User: The target is SH3 domain-binding glutamic acid-rich-like protein from Acanthomorphata: MVIKVYIASSSGSVAVKKHQQEVVGFLEANRISFQEVDITMLEEQRLWMYRNIPQDRQPEKGNPLPPQIFNEDHYCGDYEDFFQSKENNTVFAFLGLSSQTSVKDSES

The starting design is a 93-residue minibinder: SPEAYAREVIDFIKSNVDGVLDQPLEYMDFYIHEIHSLFTIGKKKGFAESLFESVINRVKEAIEELKRRGGEDARIRAKGLEDLLQKLREILQ

This is the structural model for those sequences.
């Protein structure tokens, strides 16, 4: 299983940068294995991300904002979904991982 | 197909204009950056001129809508789109 966090490294938005750092920082602090996918100059990855977010999980207006979190091709959610999972202590379920550590990390 | 791809990108640009209009102001710079970036990519890929004109027209319509709303929030959004519009016109030259 590979967790992917879609981010925009050059976004122009302080809020987007903060949200990306919160997600990445949490995954690192808990030793959850993941890959960053930077959509800033990667047109194909940007389009793939937008196509693969379920329509009913997209905002009514505007395109979905990074960060966007996937487990392989399965959509986990955006920053708000991640934040709620953290508040509810359900982050591993949100990521589609067992309550035990990920296979790449022995401790969290 | 190349034509379907171009239309998808243009629709995506227009959705970012909706983001400038209707999403919280703190995200405005992200949406403006996305419009500029995708417009530039479309120009480099040789999209039909009519598609760029449709984006220009949509940005103009959004500016007029913001002016009708009034208020400081709408003025900030309109200024952002006016600056963007100038940059888009420069890309087309």
């Amino acid at each position: 299983m590979v967790i992917k966090v879609y981010i925009a490294s050059s976004s122009g938005s302080v809020a987007v940068k903060k949200h990306q750092q919160e997600v990445v920082g949490f995954l690192e602090a808990n030793r959850i294995s993941f890959q960053e996918v930077d959509i800033t100059m990667l047109e194909e990855q940007r389009l793939w991300m937008y196509r693969n977010i379920p329509q009913d999980r997209q905002p009514e207006k505007g395109n979905p904002l990074p960060p966007q979190i996937f487990n392989e091709d399965h959509y986990c959610g955006d920053y708000e979904d991640f934040f709620q999972s953290k508040e509810n202590n359900t982050v591993f379920a949100f990521l589609g991982l067992s309550s035990q550590t990920s296979v790449k990390d022995s401790e969290s | 197909s190349p034509e379907a791809y171009a239309r998808e990108v243009i629709d995506f640009i227009k959705s970012n204009v909706d983001g400038v209009l209707d999403q919280p102001l703190e995200y405005m710079d992200f949406y403006i950056h996305e419009i500029h970036s995708l417009f530039t990519i479309g120009k480099k890929k040789g999209f039909a001129e009519s598609l760029f004109e449709s984006v220009i027209n949509r940005v103009k319509e959004a500016i007029e809508e913001l002016k009708r709303r009034g208020g400081e929030d709408a003025r900030i959004r309109a200024k952002g789109l006016e600056d963007l519009l100038q940059k888009l016109r420069e890309i087309l030259q």

Where do they meet?

Model: The binder's first two helices face the target's Ser10–Ser13 loop and adjoining helix, its helical stretch from Glu43 to Arg51, and its Pro59–Pro66 loop. Every structure and binding change here comes from a computational model, and none is measured.

User: Is the binder better, worse or the same with tyrosine 27 to arginine and lysine 45 to glutamate?

Model: Far worse, in the prediction. Binder Tyr27 lies against target Ala15, Val16, His19 and Leu65, while arginine keeps only Leu65. Binder Glu45 loses the lysine's salt bridge to target Glu43, and the pose shifts. Either mutation could be responsible.

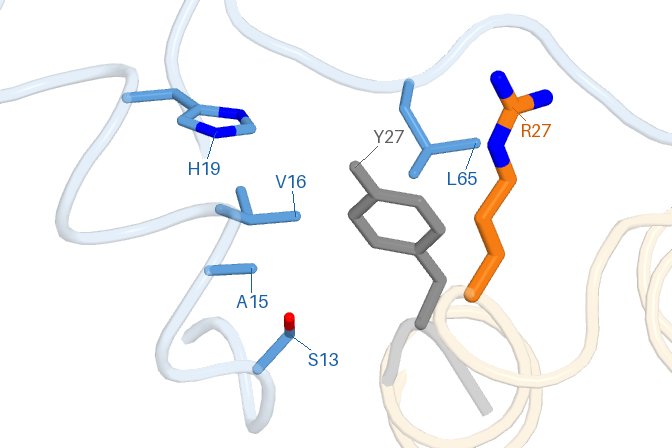
Tyrosine 27 to arginine, with the old side chain gray, the new one orange, and target residues including Ala15, Val16, His19 and Leu65 blue. Dashes in these pictures mark polar contacts in a single prediction; the description keeps to bonds found in a majority of the models.

User: If we introduce phenylalanine 12 to methionine, glutamine 23 to tyrosine, glycine 42 to alanine and phenylalanine 52 to isoleucine, should we expect improvement?

Model: No, expect a decline. Binder Met12 adds contact with target Arg46 and Leu47, and binder Tyr23 with target Pro59, Gly62 and Leu65. Binder positions 42 and 52 make no lasting target contact, so the cost might lie in the binder's own packing.

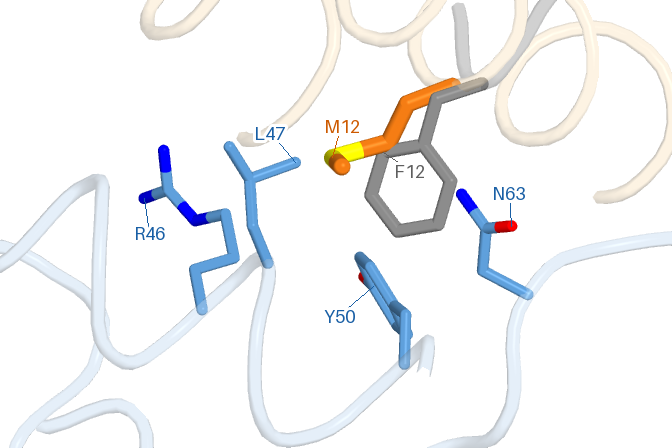
Phenylalanine 12 to methionine, beside target Arg46, Leu47, Tyr50 and Asn63.

User: Would I regret ordering glutamine 23 to glutamate with tyrosine 27 to tryptophan?

Model: Probably; predicted binding gets far worse. Binder Gln23 normally hydrogen-bonds to the backbone of target Lys61, and glutamate lacks its amide donor, while tryptophan needs more room than tyrosine. The candidate cannot be placed reliably, so both explanations are guesses.

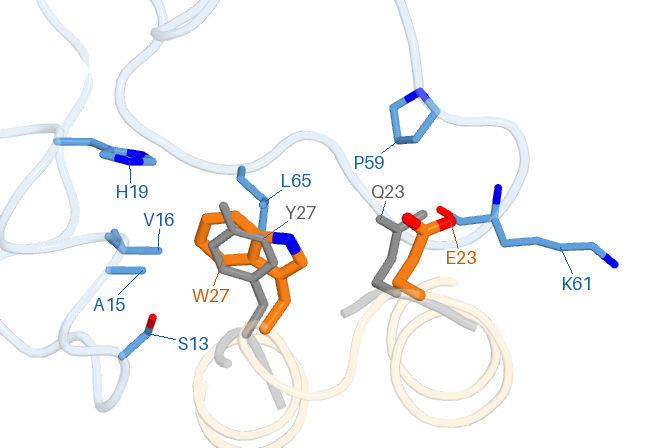
Tyrosine 27 to tryptophan and glutamine 23 to glutamate, near target His19, Lys61 and Leu65.

User: Would aspartate 22 to glutamate with serine 37 to glutamine make a stronger or weaker binder?

Model: Stronger, as modelled, and this becomes the best design so far, on which new mutations build. Binder Glu22 still rests against target Lys61, and binder Gln37 only grazes target Arg46. Longer polar side chains may reach these basic residues more comfortably, but the contacts show no clear cause.

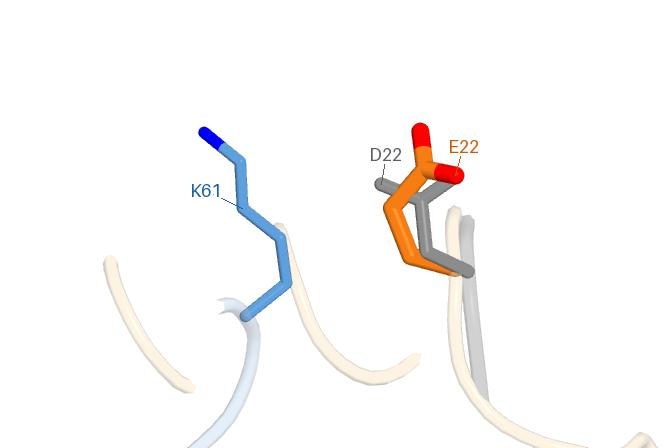
Aspartate 22 to glutamate, beside target Lys61.

User: Will proline 2 to alanine let the binder engage the target more strongly?

Model: No, less strongly, by prediction. Neither residue holds a contact with the target. Proline may help start the binder's first helix, which would make the effect indirect.

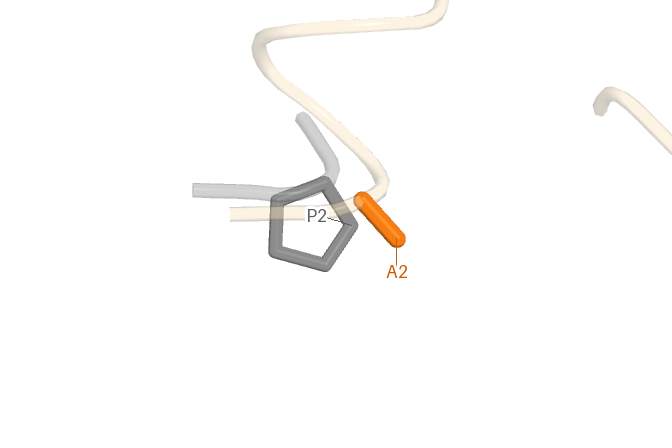
Proline 2 to alanine, with no target residue close enough to draw.

User: How does tyrosine 31 to phenylalanine compare with the best design so far?

Model: It is predicted to be worse. Binder Tyr31 touches target Gly62 and Leu65 and hydrogen-bonds to the backbone of target Asn63. Phenylalanine keeps only the leucine contact, suggesting that the hydroxyl helps secure this loop.

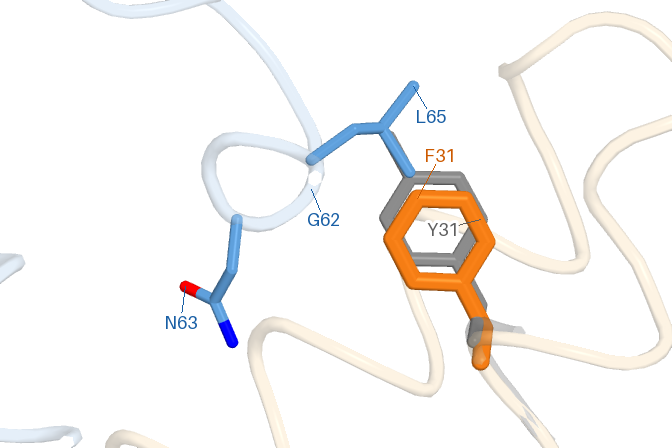
Tyrosine 31 to phenylalanine, beside target Gly62, Asn63 and Leu65.

User: Should we expect aspartate 29 to threonine to improve the binder?

Model: No, expect a decline. Binder Asp29 sits against target Gly12, and threonine forms a hydrogen bond to that glycine's backbone. Elsewhere, binder Glu34 loses its bond to target Tyr50, which might offset the gain.

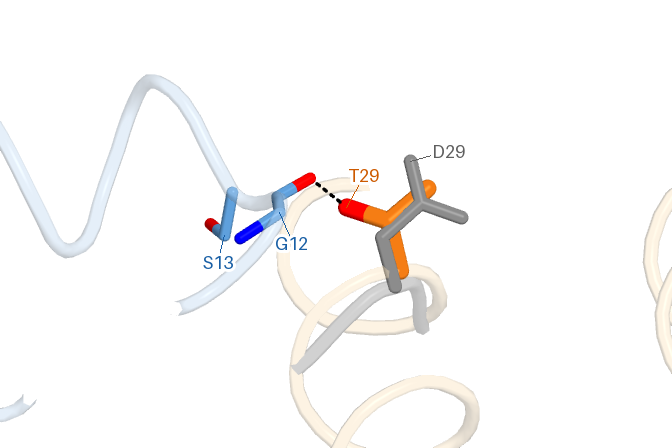
Aspartate 29 to threonine, beside target Gly12 and Ser13.

User: Would I regret combining aspartate 18 to asparagine, glutamate 22 to serine, aspartate 29 to asparagine and glutamate 34 to aspartate?

Model: Probably; computed binding gets worse. Binder positions 18 and 22 still touch target Lys61 but no longer complement its charge. Binder Asn29 gains a bond to the backbone of target Gly12, while the shorter Asp34 keeps the salt bridge to target Arg46 but loses target Tyr50. These effects cannot be separated.

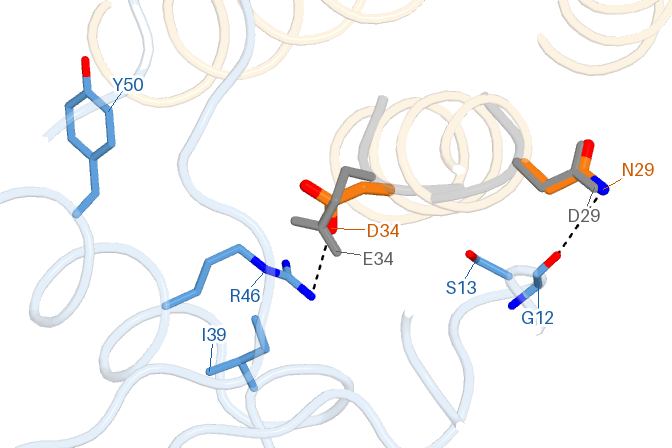
Glutamate 34 to aspartate and aspartate 29 to asparagine, near target Gly12, Arg46 and Tyr50.

User: With glutamate 8 to serine, would you call the binder stronger or weaker?

Model: Much weaker, in the model. Binder Glu8 forms a salt bridge with target Arg51, whereas serine merely brushes target Leu47. It probably lacks both the reach and the charge needed here.

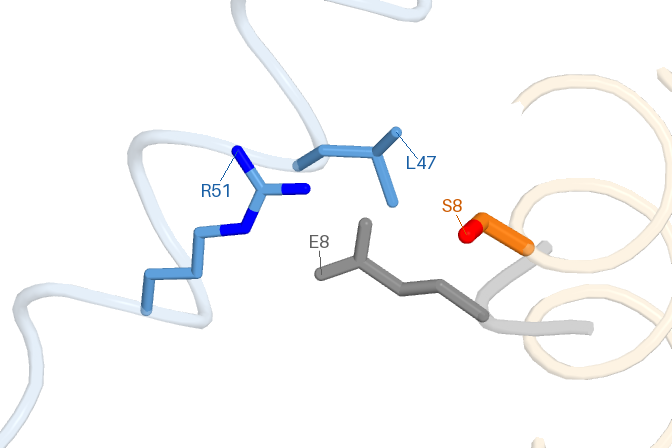
Glutamate 8 to serine, beside target Leu47 and Arg51.

User: Will aspartate 29 to phenylalanine give a tighter grip?

Model: No, a looser one is predicted. The ring touches target Gly12 as the aspartate does, so the local contacts don't explain it. One possibility is that a small acidic residue better suits this early part of the binder's second helix.

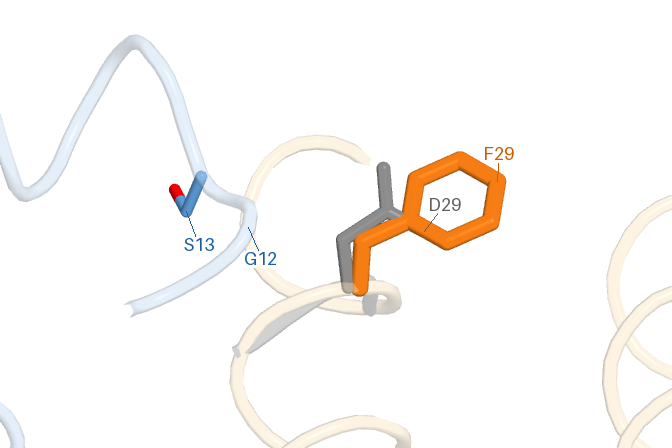
Aspartate 29 to phenylalanine, beside target Gly12 and Ser13.

User: Is a candidate with phenylalanine 12 to tyrosine, serine 15 to glycine, glutamate 34 to arginine and leucine 38 to alanine better, worse or the same?

Model: Far worse, as computed. Binder Tyr12 trades target Leu47, Tyr50 and Asn63 for Arg46. The binder's Gly15 loses the serine's hydrogen bonds to target Asn63, and its Ala38 loses a faint contact with target Arg46. Binder Arg34 still bonds to target Tyr50 but cannot form the salt bridge to target Arg46. Several losses probably add up.

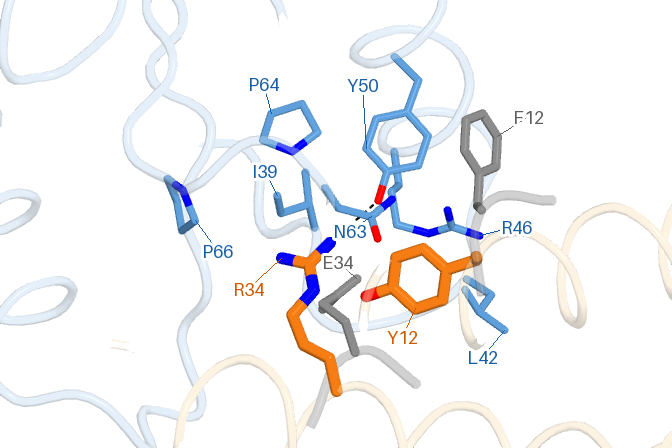
Phenylalanine 12 to tyrosine and glutamate 34 to arginine, near target Arg46, Tyr50 and Asn63.

User: If we introduce glutamate 8 to arginine and glutamate 22 to lysine, should binding improve?

Model: No, expect a steep decline. Binder Arg8 puts a positive charge beside target Arg51 in place of a salt bridge, and binder Lys22 stays against target Lys61. Repulsion is plausible at both spots.

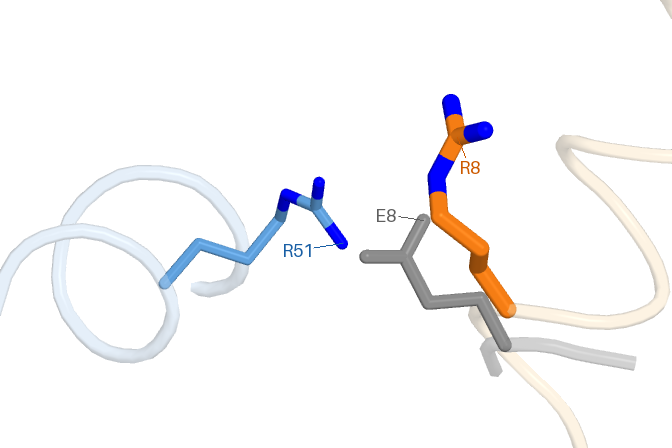
Glutamate 8 to arginine, beside target Arg51.

User: Is aspartate 29 to proline with glutamate 34 to lysine something I'd regret ordering?

Model: Probably; predicted binding is far worse, and no dependable pose emerges. Proline could distort the binder's helix near target Gly12, and lysine reverses the charge that pairs with target Arg46, but neither cause is established.

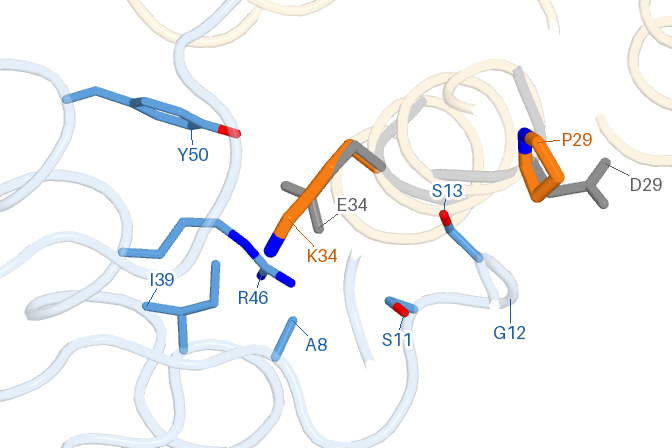
Glutamate 34 to lysine and aspartate 29 to proline, laid onto the earlier design's pose near target Gly12, Arg46 and Tyr50.

User: Would glycine 19 to glutamine with histidine 33 to tyrosine strengthen or weaken binding?

Model: Weaken it greatly, the model suggests. Beforehand, binder Gly19 skims target Gly62, and binder His33 nestles against target Ser10 and Ser11, bonding to the former's backbone. Larger side chains may crowd these loops, though the candidate's placement is too uncertain to tell.

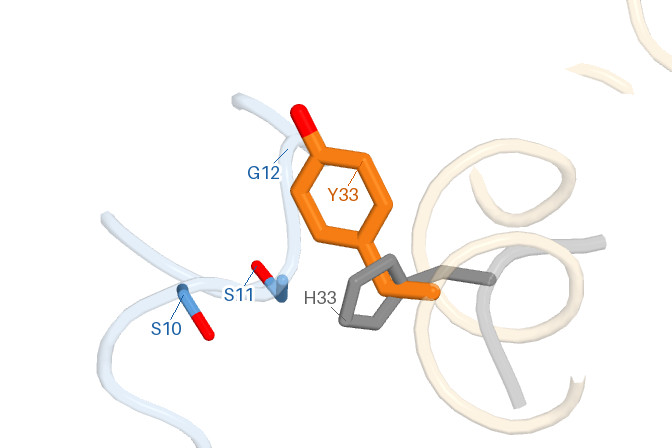
Histidine 33 to tyrosine, near target Ser10, Ser11 and Gly12.

User: Will serine 15 to asparagine, asparagine 16 to aspartate, histidine 33 to asparagine and glycine 80 to alanine let it engage more strongly?

Model: Yes, more strongly by prediction, so all four join the best design so far. Binder Asn15 and Asp16 retain hydrogen bonds to target Asn63, and binder Asn33 bonds to the backbone of target Ser11 instead of Ser10. Binder Ala80 has no stable target contact but may steady its own helix. The binder's Tyr31 and Glu34 also gain packing, and no single mutation can take the credit.

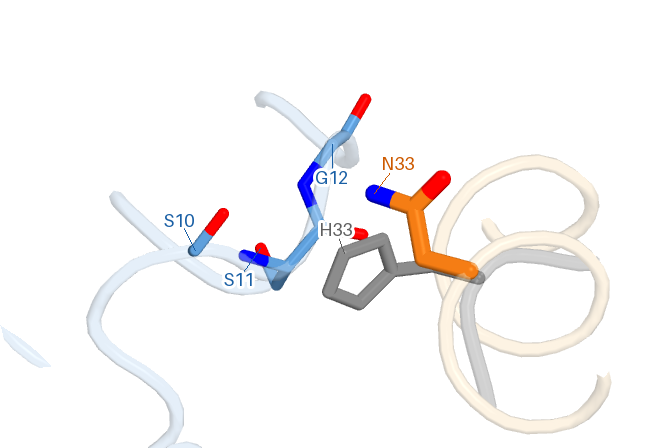
Histidine 33 to asparagine, beside target Ser10, Ser11 and Gly12.

User: Is tyrosine 31 to lysine with glutamate 34 to alanine better than that, worse or the same?

Model: Far worse, in the prediction. Binder Lys31 keeps contact with target Leu65 and the bond to target Asn63's backbone, but covers less of that loop. Binder Ala34 gives up both the salt bridge to target Arg46 and the hydrogen bond to target Tyr50, a likely contributor.

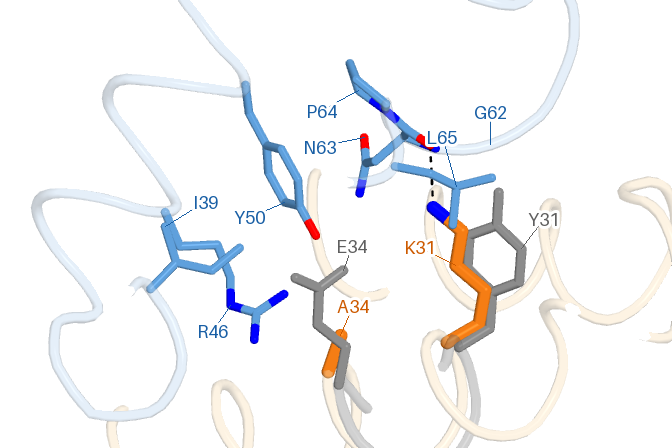
Tyrosine 31 to lysine and glutamate 34 to alanine, near target Arg46, Tyr50, Asn63 and Leu65.

User: Should we expect a gain from phenylalanine 12 to valine?

Model: Yes, improvement is expected, and the mutation is carried forward. Binder Val12 still meets target Tyr50, and its backbone still bonds to target Asn63. It lets go of target Leu47, which binder Glu8 now touches. The smaller hydrophobic side chain may let the helices settle together more easily.

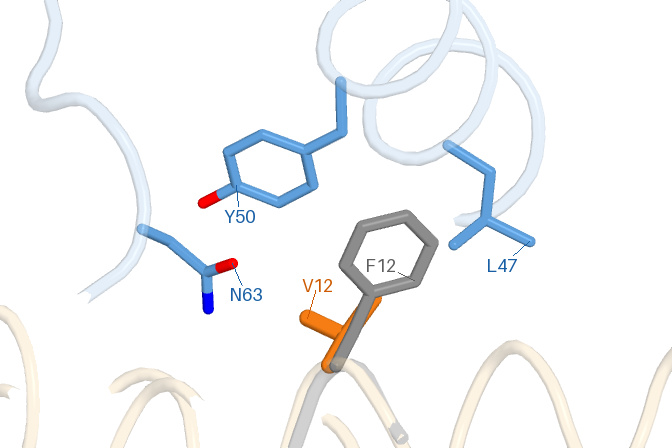
Phenylalanine 12 to valine, beside target Leu47, Tyr50 and Asn63.

User: Would I regret phenylalanine 30 to tyrosine?

Model: Not really; predicted binding is about unchanged, so phenylalanine stays. Both rings lie against target Ser11, Leu65 and Pro66. Tyrosine adds hydrogen bonds to target Arg46 and Tyr50, but the backbone bond with target Ser11 disappears, perhaps cancelling the benefit.

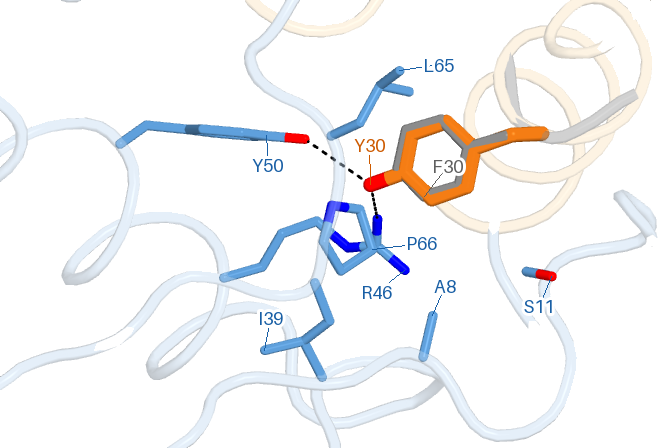
Phenylalanine 30 to tyrosine, among target Ser11, Arg46, Tyr50, Leu65 and Pro66.

User: Will tyrosine 27 to lysine let the binder engage more strongly?

Model: No, about as strongly in the model, so tyrosine stays. Lysine keeps target Leu65 but loses target Ala15, Val16 and His19, while binder Asn15 gains possibly compensating contacts with target Gly62 and Asn63. Arginine loses the same contacts in the first candidate, which casts suspicion on its companion, lysine 45 to glutamate, although the surrounding sequence differs.

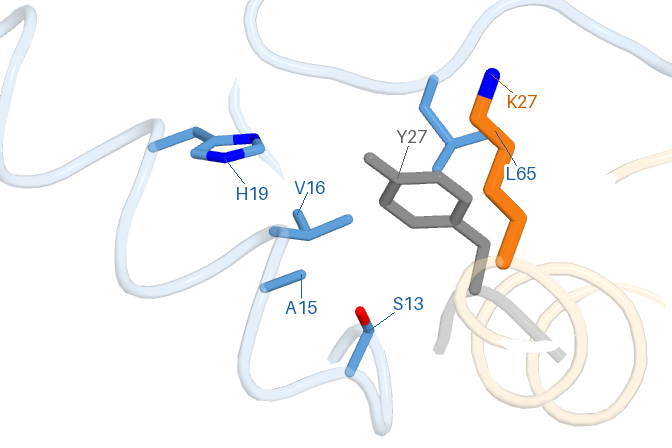
Tyrosine 27 to lysine, near target Ala15, Val16, His19 and Leu65.

User: Which design is best overall?

Model: The one that adds valine at position 12, so the binder's new residues are Val12, Asn15, Asp16, Glu22, Asn33, Gln37 and Ala80. It has a confidently modelled interface and is predicted to bind far better than the start: SPEAYAREVIDVIKNDVDGVLEQPLEYMDFYINEIHQLFTIGKKKGFAESLFESVINRVKEAIEELKRRGGEDARIRAKALEDLLQKLREILQ

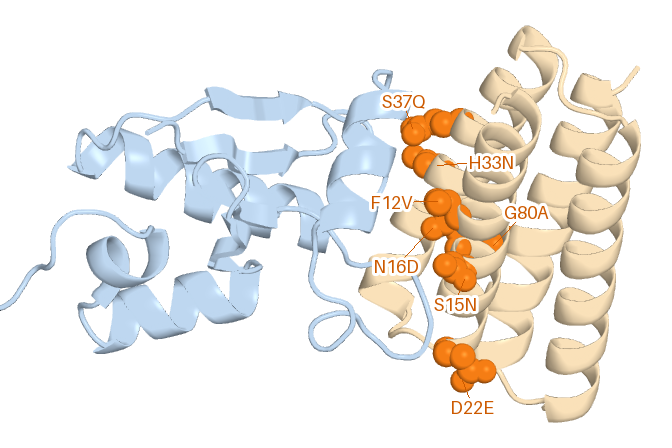
The whole final complex, with the target pale blue, the binder pale orange and side chains that differ from the start as orange spheres.

User: What does this target want from a binder?

Model: The predictions favor complementary charges, with binder Glu8 facing target Arg51, binder Glu34 reaching target Arg46 and Tyr50, binder Asp18 and Glu22 beside target Lys61, and binder Lys45 opposite target Glu43. Only Glu8 is tested alone; the others rest on combined mutations.

They also favor a close fit to the target's loops. On the binder, that means an aromatic ring at position 30, a tyrosine with its hydroxyl at 31, compact polar residues at 15, 16 and 33, and valine over phenylalanine at 12. The binder's Asp29 and Pro2 are worth keeping despite unclear reasons, while position 27 tolerates lysine.

The predictions argue against removing or reversing the paired charges and, more tentatively, against bulk at binder positions 19 and 33. An extra hydrogen bond or a broader contact does not by itself improve predicted binding.